# Nanobody variants against a helix-turn-helix regulator from Eubacteriales

The target was a helix-turn-helix transcriptional regulator from Eubacteriales, possibly a single domain of the full protein. The site was a helical surface on which tyrosines and aliphatic side chains mixed with polar and charged ones.

Target sequence: MDELQPFITLEKTVHIFRLLAENMNYFPDYDKDTEDTLALTTMIGYVQKNYPHKIMLKDISSSGNCCKTKCTSLFQKYLNTSPMVYLNRYRLEKSVFLLQNTTMSVTEIAYTCGFSNSSYFCELFHKYYNTTPGKFRSSNR

Starting nanobody (VHH, 113 residues): QVQLVESGGGLVQPGRSLRLSCAASGYLFRLFTPAWYRQAPGKQRELVASITVLGETEYADSVKGRFTISRDNGKNTVYLQMNSLKPEDTAVYYCNVIFLGYWGQGTQVTVSS

This is the structural model for those sequences.
Amino acid sequence: MDELQPFITLEKTVHIFRLLAENMNYFPDYDKDTEDTLALTTMIGYVQKNYPHKIMLKDISSSGNCCKTKCTSLFQKYLNTSPMVYLNRYRLEKSVFLLQNTTMSVTEIAYTCGFSNSSYFCELFHKYYNTTPGKFRSSNR
Amino acid sequence: QVQLVESGGGLVQPGRSLRLSCAASGYLFRLFTPAWYRQAPGKQRELVASITVLGETEYADSVKGRFTISRDNGKNTVYLQMNSLKPEDTAVYYCNVIFLGYWGQGTQVTVSS
């Protein structure tokens, strides 16, 4: 018995560490997710501040200190969308505010929100709101 | 999936205050851009207030100076403090996050003497 005591003690010690490791594995990797979601929050904030201006994917990714591939994967993983789709949908939300609160033309609103093409703005608006910008404004008045 | 539950509506007299709450469940609320909308009977839903991930706010002209939007990322909650309520504020109020398209059931606010 005494000759085996060190081995019994080692076995119990390993068992304790295994139990601790198993319970630690119940928690997701919060450190990685936190770093990634902080970078993503920064990139979202960049879009929300700069949306009226020309924005390239490179600009968004650089704001989060990550490459284009990492930027795209973070938007897909957490928001189920691409960075450029996110940008244009944000612009659409801002256009709804202008449609409801101003007399600006549809073309003026498109360019003010950062769209380079008013026809694309109208197509995208119809995709997400199931009406045209002009009809949307008319039904509120 | 993000789920949104509005609460805090009710019947109040003109000039009084209400505070609406929107509890978000699901993934990482701080990544979303919540907004309050309202819809009066027979009218389209309109934006009332929004708050960005960096805390910048925007208000419809009809509520500016009377309503305040705020967010608590620790509680996954967004609030709308509505002061100096008017009969024209009568509507169902909805909480939503930009572009995810999820709508709650809304909370009725009725301002009447």

Residues are numbered sequentially along each chain, not by an antibody scheme. All structures and binding effects here were computed, and would need experiments to confirm them.

In the starting model, the binder's CDR1 and CDR2 lay against the target helix carrying Thr41, Ile44 and Gln48, with CDR1 also reaching target Tyr78 and Leu79. CDR3 met target Tyr86, Arg89, Tyr90 and Glu93, and the framework touched target Phe97 and Gln100. Each variant was built on and compared with the template, the best design up to that point, beginning with the starting nanobody.

## L28P and T33I

With L28P and T33I in CDR1, the variant scored far below the template. Binder Leu28 had packed against target Tyr78, and binder Thr33 had hydrogen-bonded to target Gln48. Proline restricts the backbone and isoleucine has no hydroxyl, so either could have hurt, but no reliable pose emerged to tell them apart.

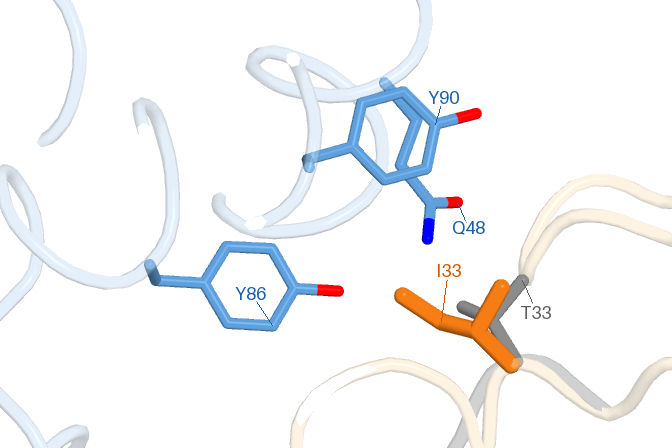
T33I near target Gln48, Tyr86 and Tyr90, with the variant overlaid on the earlier pose, the old side chain gray, the new one orange and target residues blue. In every panel, a dashed line is a polar contact in that particular model; the text follows the consensus of the predictions, so the two can differ.

## L28V, F32Y and G101D

L28V and F32Y in CDR1, with G101D in CDR3, came out ahead in the prediction. The shorter binder Val28 only grazed target Thr37 and Tyr78, while Tyr32 kept the aromatic packing on target Leu79. Binder Asp101 came lightly against target Arg89, where glycine had made no lasting contact, and binder Tyr37 lost its hydrogen bond to target Glu93. An acid near arginine may have helped, though these contacts did not clearly explain the gain. All three changes entered the template.

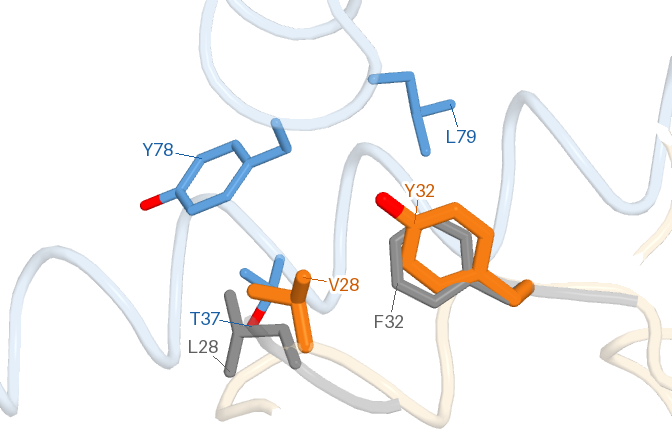
L28V and F32Y beside target Thr37, Tyr78 and Leu79.

## R30S, S50T and V53P

The modelled interface deteriorated sharply with R30S in CDR1 and S50T and V53P in CDR2, leaving no dependable pose. Binder Arg30 had hydrogen-bonded to target Thr37, and Ser50 had only brushed target Lys94. Binder Val53 had packed on target Thr41 and Ile44 while its backbone bonded to Gln48. Proline may have distorted that backbone, though its effect was not isolated.

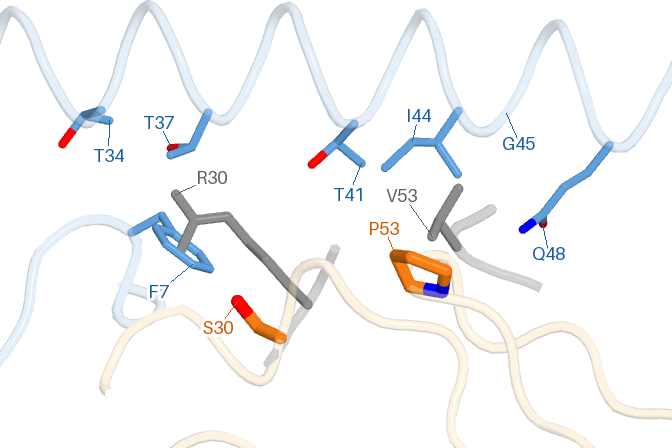
V53P and R30S with target residues including Thr37, Thr41, Ile44 and Gln48.

## T52N and V53E

The CDR2 pair T52N and V53E fell far behind in the prediction. Binder Asn52 stayed against target Gln48 and added a hydrogen bond to target Tyr90. Binder Glu53 kept the backbone bond to Gln48 but lost valine's packing on target Ile44. The pose shifted, and binder Leu54 left target Gly45. A carboxylate probably suited this nonpolar patch poorly.

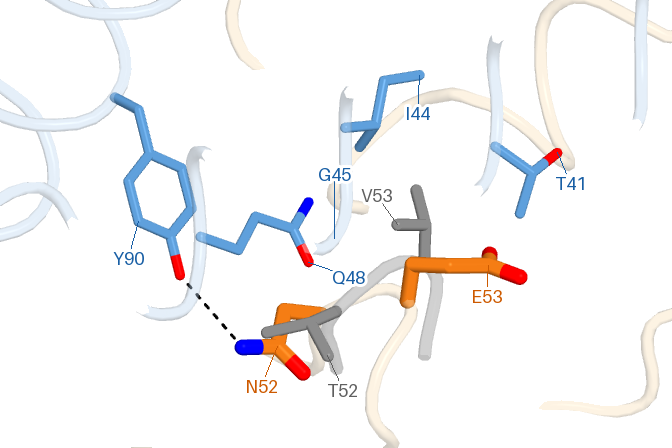
V53E and T52N among target Thr41, Ile44, Gly45, Gln48 and Tyr90.

## T33V and Y59W

Combining T33V in CDR1 with Y59W in CDR2 gave a variant that scored well below the template. Valine has threonine's shape without its hydroxyl, and binder residue 33 went from hydrogen-bonding target Gln48 to skimming Gln48 and Tyr86. Binder residue 59 touched target Phe97 only faintly with either ring, so the missing hydrogen bond seemed the likelier cause.

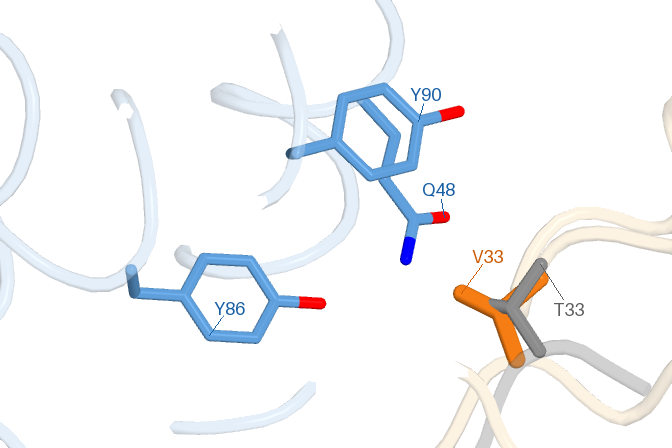
T33V next to target Gln48, Tyr86 and Tyr90.

## T52N and I98T

When T52N was paired with I98T in CDR3, the modelled interface improved. Binder Asn52 again bonded to target Tyr90. Binder Ile98 had simply rested on target Glu93, whereas Thr98 hydrogen-bonded to it, packed on target Arg89 and bonded to that arginine through its backbone. A smaller, polar residue plausibly fitted better between these charges. Binder Leu47 and Ser50 gained packing on target Val96 and Phe97, respectively, while binder Val53 lost target Thr41.

Both changes were carried forward. Since T52N appeared here too, V53E looked the more likely source of the earlier loss.

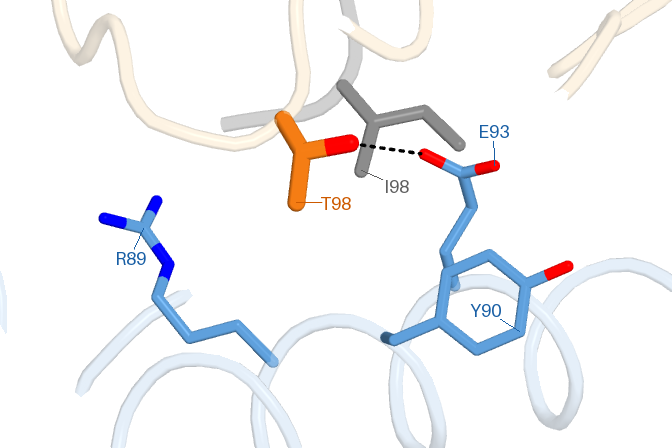
I98T alongside target Arg89, Tyr90 and Glu93.

## V53Y and L54N

V53Y and L54N in CDR2 put the variant far behind in the prediction. Binder Tyr53 lay on target Thr41 and Gly45, without valine's packing on Ile44 or its backbone bond to Gln48. Binder Leu54 had covered target Gly45 and Lys49, but Asn54 found no stable contact, and the bond from binder Asn52 to target Tyr90 disappeared. A bulky ring and the loss of a hydrophobic neighbor may together have unseated the loop.

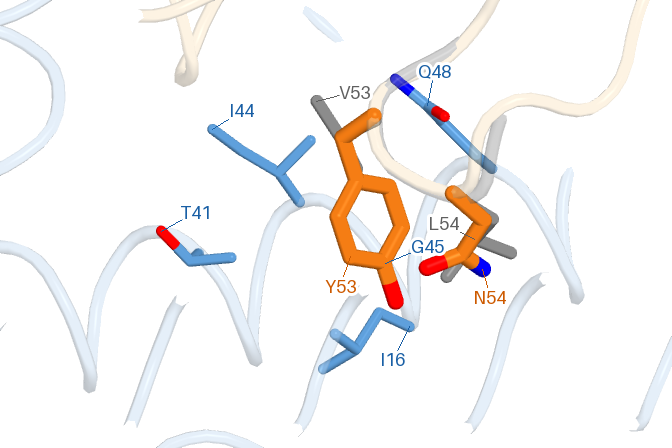
V53Y and L54N near target Thr41, Ile44, Gly45 and Gln48, with the old binder overlaid on the new pose.

## Y32I and Y59L

The variant carrying Y32I in CDR1 and Y59L in CDR2 scored below the template. Binder Ile32 lost the packing on target Leu79 that both phenylalanine and tyrosine had provided, suggesting that a ring's reach mattered. Binder Leu59 just brushed target Phe97 and lacked the backbone hydrogen bond that Tyr59 made to target Asn101 in this template. Either loss could have contributed.

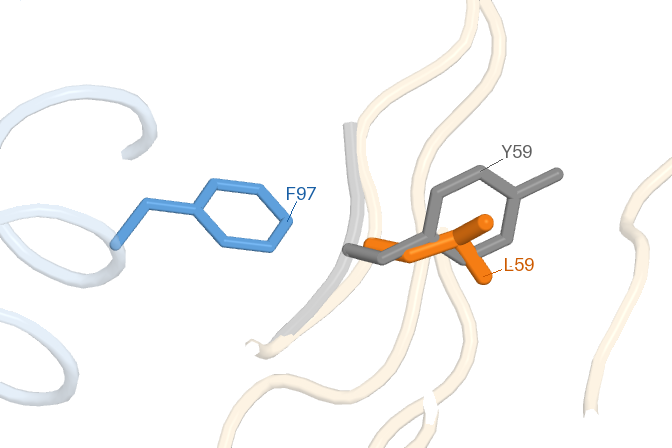
Y59L beside target Phe97.

## V53W and T98L

V53W in CDR2 and T98L in CDR3 scored far below the template, and no trustworthy pose was found. Tryptophan may have been too large for binder Val53's place against target Ile44 and Gln48. Leucine restored bulk at binder position 98 and removed the hydroxyl available to target Glu93. Both explanations remained inferences.

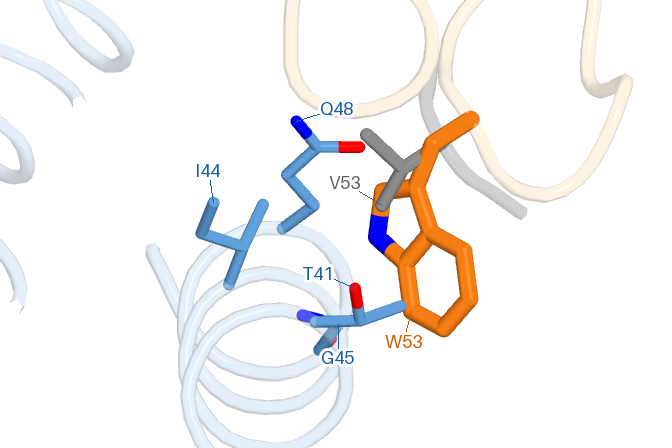
V53W with target Thr41, Ile44, Gly45 and Gln48.

## N52S, V53A and F99L

With N52S and V53A in CDR2 and F99L in CDR3, the modelled interface deteriorated severely, and the pose became uncertain. Each change shrank a contacting side chain. Binder Asn52 had reached target Tyr90, Val53 had covered target Ile44, and Phe99 had packed among target Leu79, Thr81, Tyr86 and Arg89. The combined loss of contact surface was probably too great.

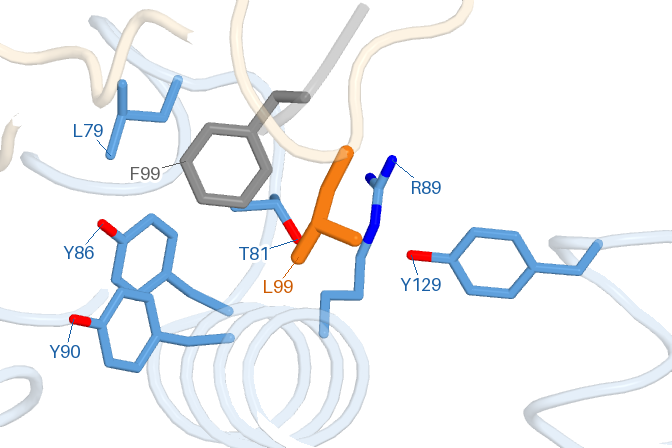
F99L amid target residues including Leu79, Thr81, Tyr86 and Arg89.

## T33L and D101W

T33L in CDR1 and D101W in CDR3 came out far behind in the prediction. Binder Leu33 packed on target Gln48, Tyr86 and Tyr90 but gave up the hydrogen bond to Gln48. Binder Trp101 lay against target Arg89, Tyr128 and Tyr129, replacing the salt bridge that Asp101 formed with Arg89 in this template. Binder Tyr59 also lost its bond to target Asn101. The added packing apparently did not make up for the polar interactions.

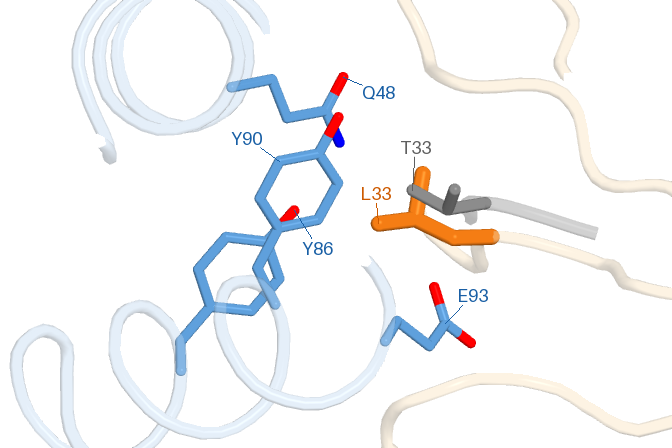
T33L facing target Gln48, Tyr86, Tyr90 and Glu93.

## E56D and D101E

The changes E56D in CDR2 and D101E in CDR3 scored about level with the template, which was retained. Neither acid at binder position 56 made a lasting target contact, and binder Glu101 preserved the salt bridge to target Arg89. The extra methylene seemed to be tolerated.

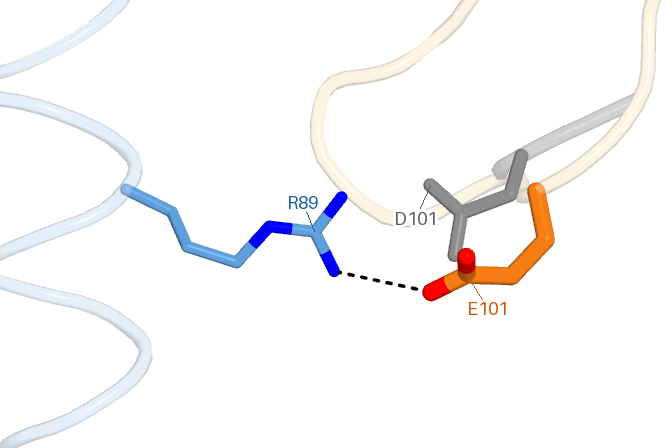
D101E beside target Arg89.

## T33D and D101E

Pairing T33D in CDR1 with D101E made the modelled interface deteriorate. Binder Asp33 still hydrogen-bonded to target Gln48 but placed a negative charge near target Glu93. The pose moved, binder Glu101 lost touch with the target, and binder Leu47 lost its contacts with target Val96 and Gln100. Because D101E had just been tolerated, repulsion at position 33 was the more plausible cause.

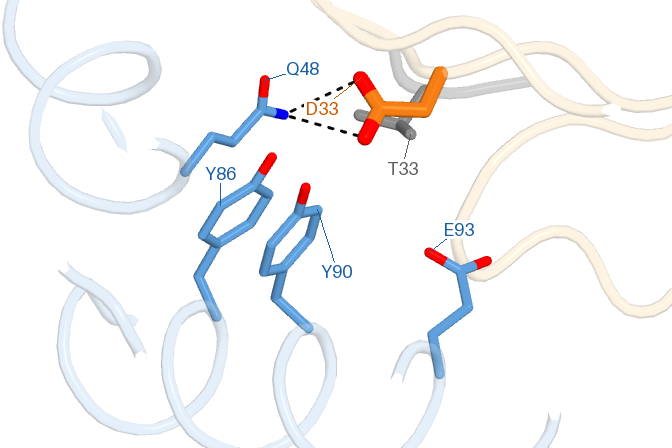
T33D near target Gln48, Tyr86, Tyr90 and Glu93.

## E58R and Y59W

E58R and Y59W in CDR2 left the variant scoring far below the template. Binder Arg58 still packed on target Phe97, but glutamate's salt bridge with target Lys94 gave way to two neighboring positive charges. Binder Trp59 lacked the backbone bond to target Asn101, and the contacts of binder Leu47 and Ser50 thinned. Charge reversal was a likely cause, although Y59W had also appeared in an earlier large loss.

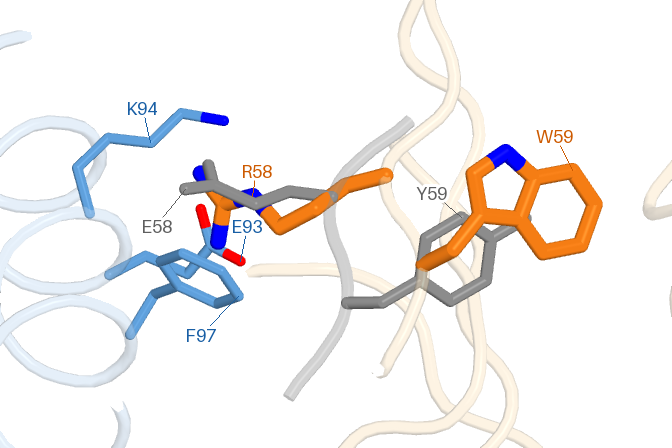
E58R and Y59W by target Glu93, Lys94 and Phe97.

## L31S, L54R and T98S

Changing all three loops with L31S, L54R and T98S put the variant far behind in the prediction, without a credible pose. Binder Leu31 had nestled among target Leu40, Thr41, Ile44 and Tyr78, a largely hydrophobic patch that serine could hardly fill. Arginine at binder position 54 may have been repelled by target Lys49, which leucine had packed against. T98S kept a hydroxyl and looked mildest, but was not tested alone.

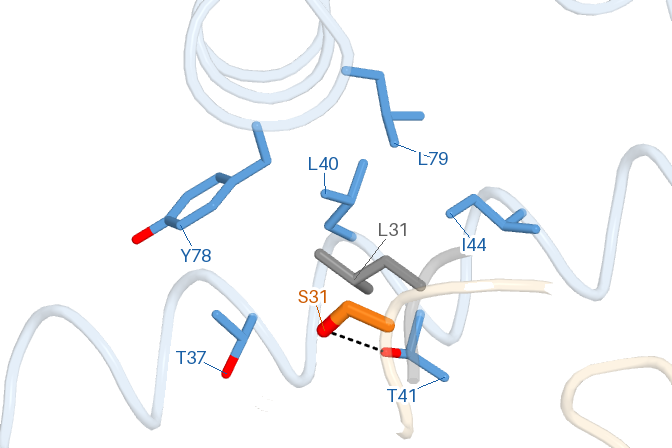
L31S with target residues including Leu40, Thr41, Ile44 and Tyr78.

## V28L and T98G

V28L in CDR1 and T98G in CDR3 scored above the template. The restored binder Leu28 packed on target Tyr78, as valine did in this template. Binder Gly98 gave up threonine's hydrogen bonds and only grazed target Arg89. However, neighboring binder Phe99 gained packing on target Tyr90 and Glu93, and binder Tyr37 gained a hydrogen bond to target Tyr129. Removing the side chain may have let the phenylalanine settle in, so small size at position 98 perhaps mattered more than polarity. The template took both changes.

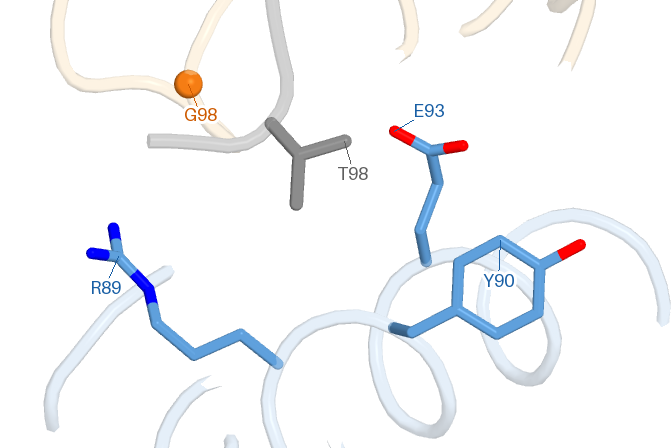
T98G next to target Arg89, Tyr90 and Glu93.

## E58T and F99S

The modelled interface deteriorated greatly with E58T in CDR2 and F99S in CDR3. Binder Thr58 stayed on target Phe97 but lost the salt bridge to Lys94. Binder Phe99 had packed against target Tyr86, Arg89, Tyr90 and Glu93, whereas serine retained only Tyr86. Binder Leu100 picked up target Leu79 and Thr81, but the bond from binder Thr33 to target Gln48 vanished. Losing the ring and the charge pair probably both contributed.

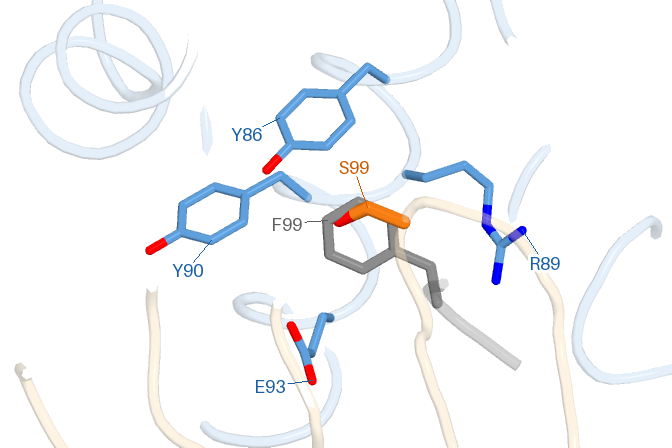
F99S among target Tyr86, Arg89, Tyr90 and Glu93.

## V53I and D101E

V53I in CDR2 with D101E in CDR3 came out roughly even in the prediction, and the template stood. Binder Ile53 packed on target Thr41, Ile44 and Gly45 and kept the backbone bond to Gln48, consistent with its valine-like branching. Binder Glu101 only skimmed target Asn80 and Arg89, while binder Ser50 gained a hydrogen bond to target Glu93. Small gains and losses may have cancelled.

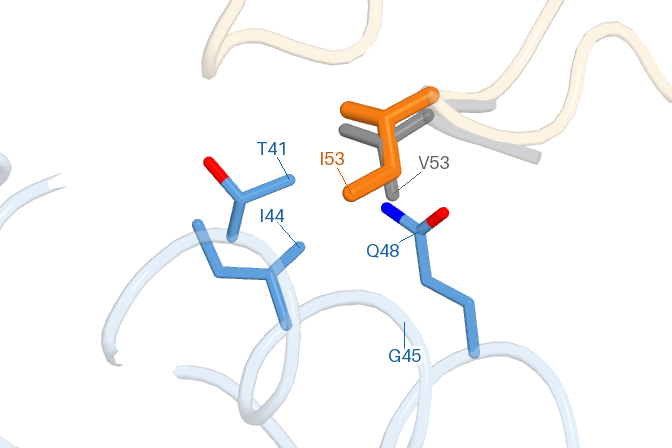
V53I against target Thr41, Ile44, Gly45 and Gln48.

## The resulting design

The best design overall was the template formed by V28L and T98G. It differed from the start by F32Y, T52N, I98G and G101D, and came out far ahead of it in the prediction, with a confidently modelled interface.

Final sequence: QVQLVESGGGLVQPGRSLRLSCAASGYLFRLYTPAWYRQAPGKQRELVASINVLGETEYADSVKGRFTISRDNGKNTVYLQMNSLKPEDTAVYYCNVGFLDYWGQGTQVTVSS

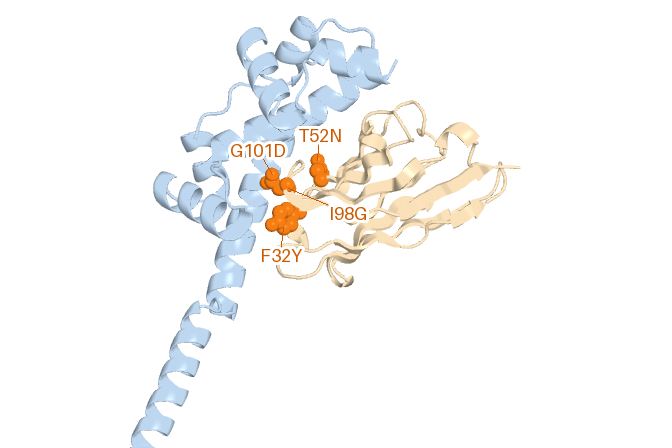
The final complex, with the target pale blue, the binder pale orange and side chains that differ from the start as orange spheres.

## What this target wants from a binder

Since changes were always tested in groups, the preferences at single positions are inferences. The predictions favored hydrophobic cover on the target surface around Ile44, Gly45, Tyr78 and Leu79. The binder supplied it with leucine at 31 and 54, valine or isoleucine at 53, an aliphatic residue at 28 and an aromatic ring at 32. In CDR3 they favored Phe99 against target Tyr86, Arg89, Tyr90 and Glu93, preceded by a small residue, with glycine at 98 in the best design.

The favored polar pairings were binder Thr33 with target Gln48, binder Asn52 with target Tyr90, binder Glu58 with target Lys94, and an acid at binder 101 near target Arg89. Binder Leu47 and Tyr59 extended the interface from target Val96 to Asn101.

The predictions argued against hydrophobic or acidic replacements for binder Thr33, and against proline, alanine, glutamate or large rings at 53. They also disfavored shrinking Phe99, replacing Tyr59, making Leu31 or Leu54 polar, and placing like charges beside target Glu93 or Lys94.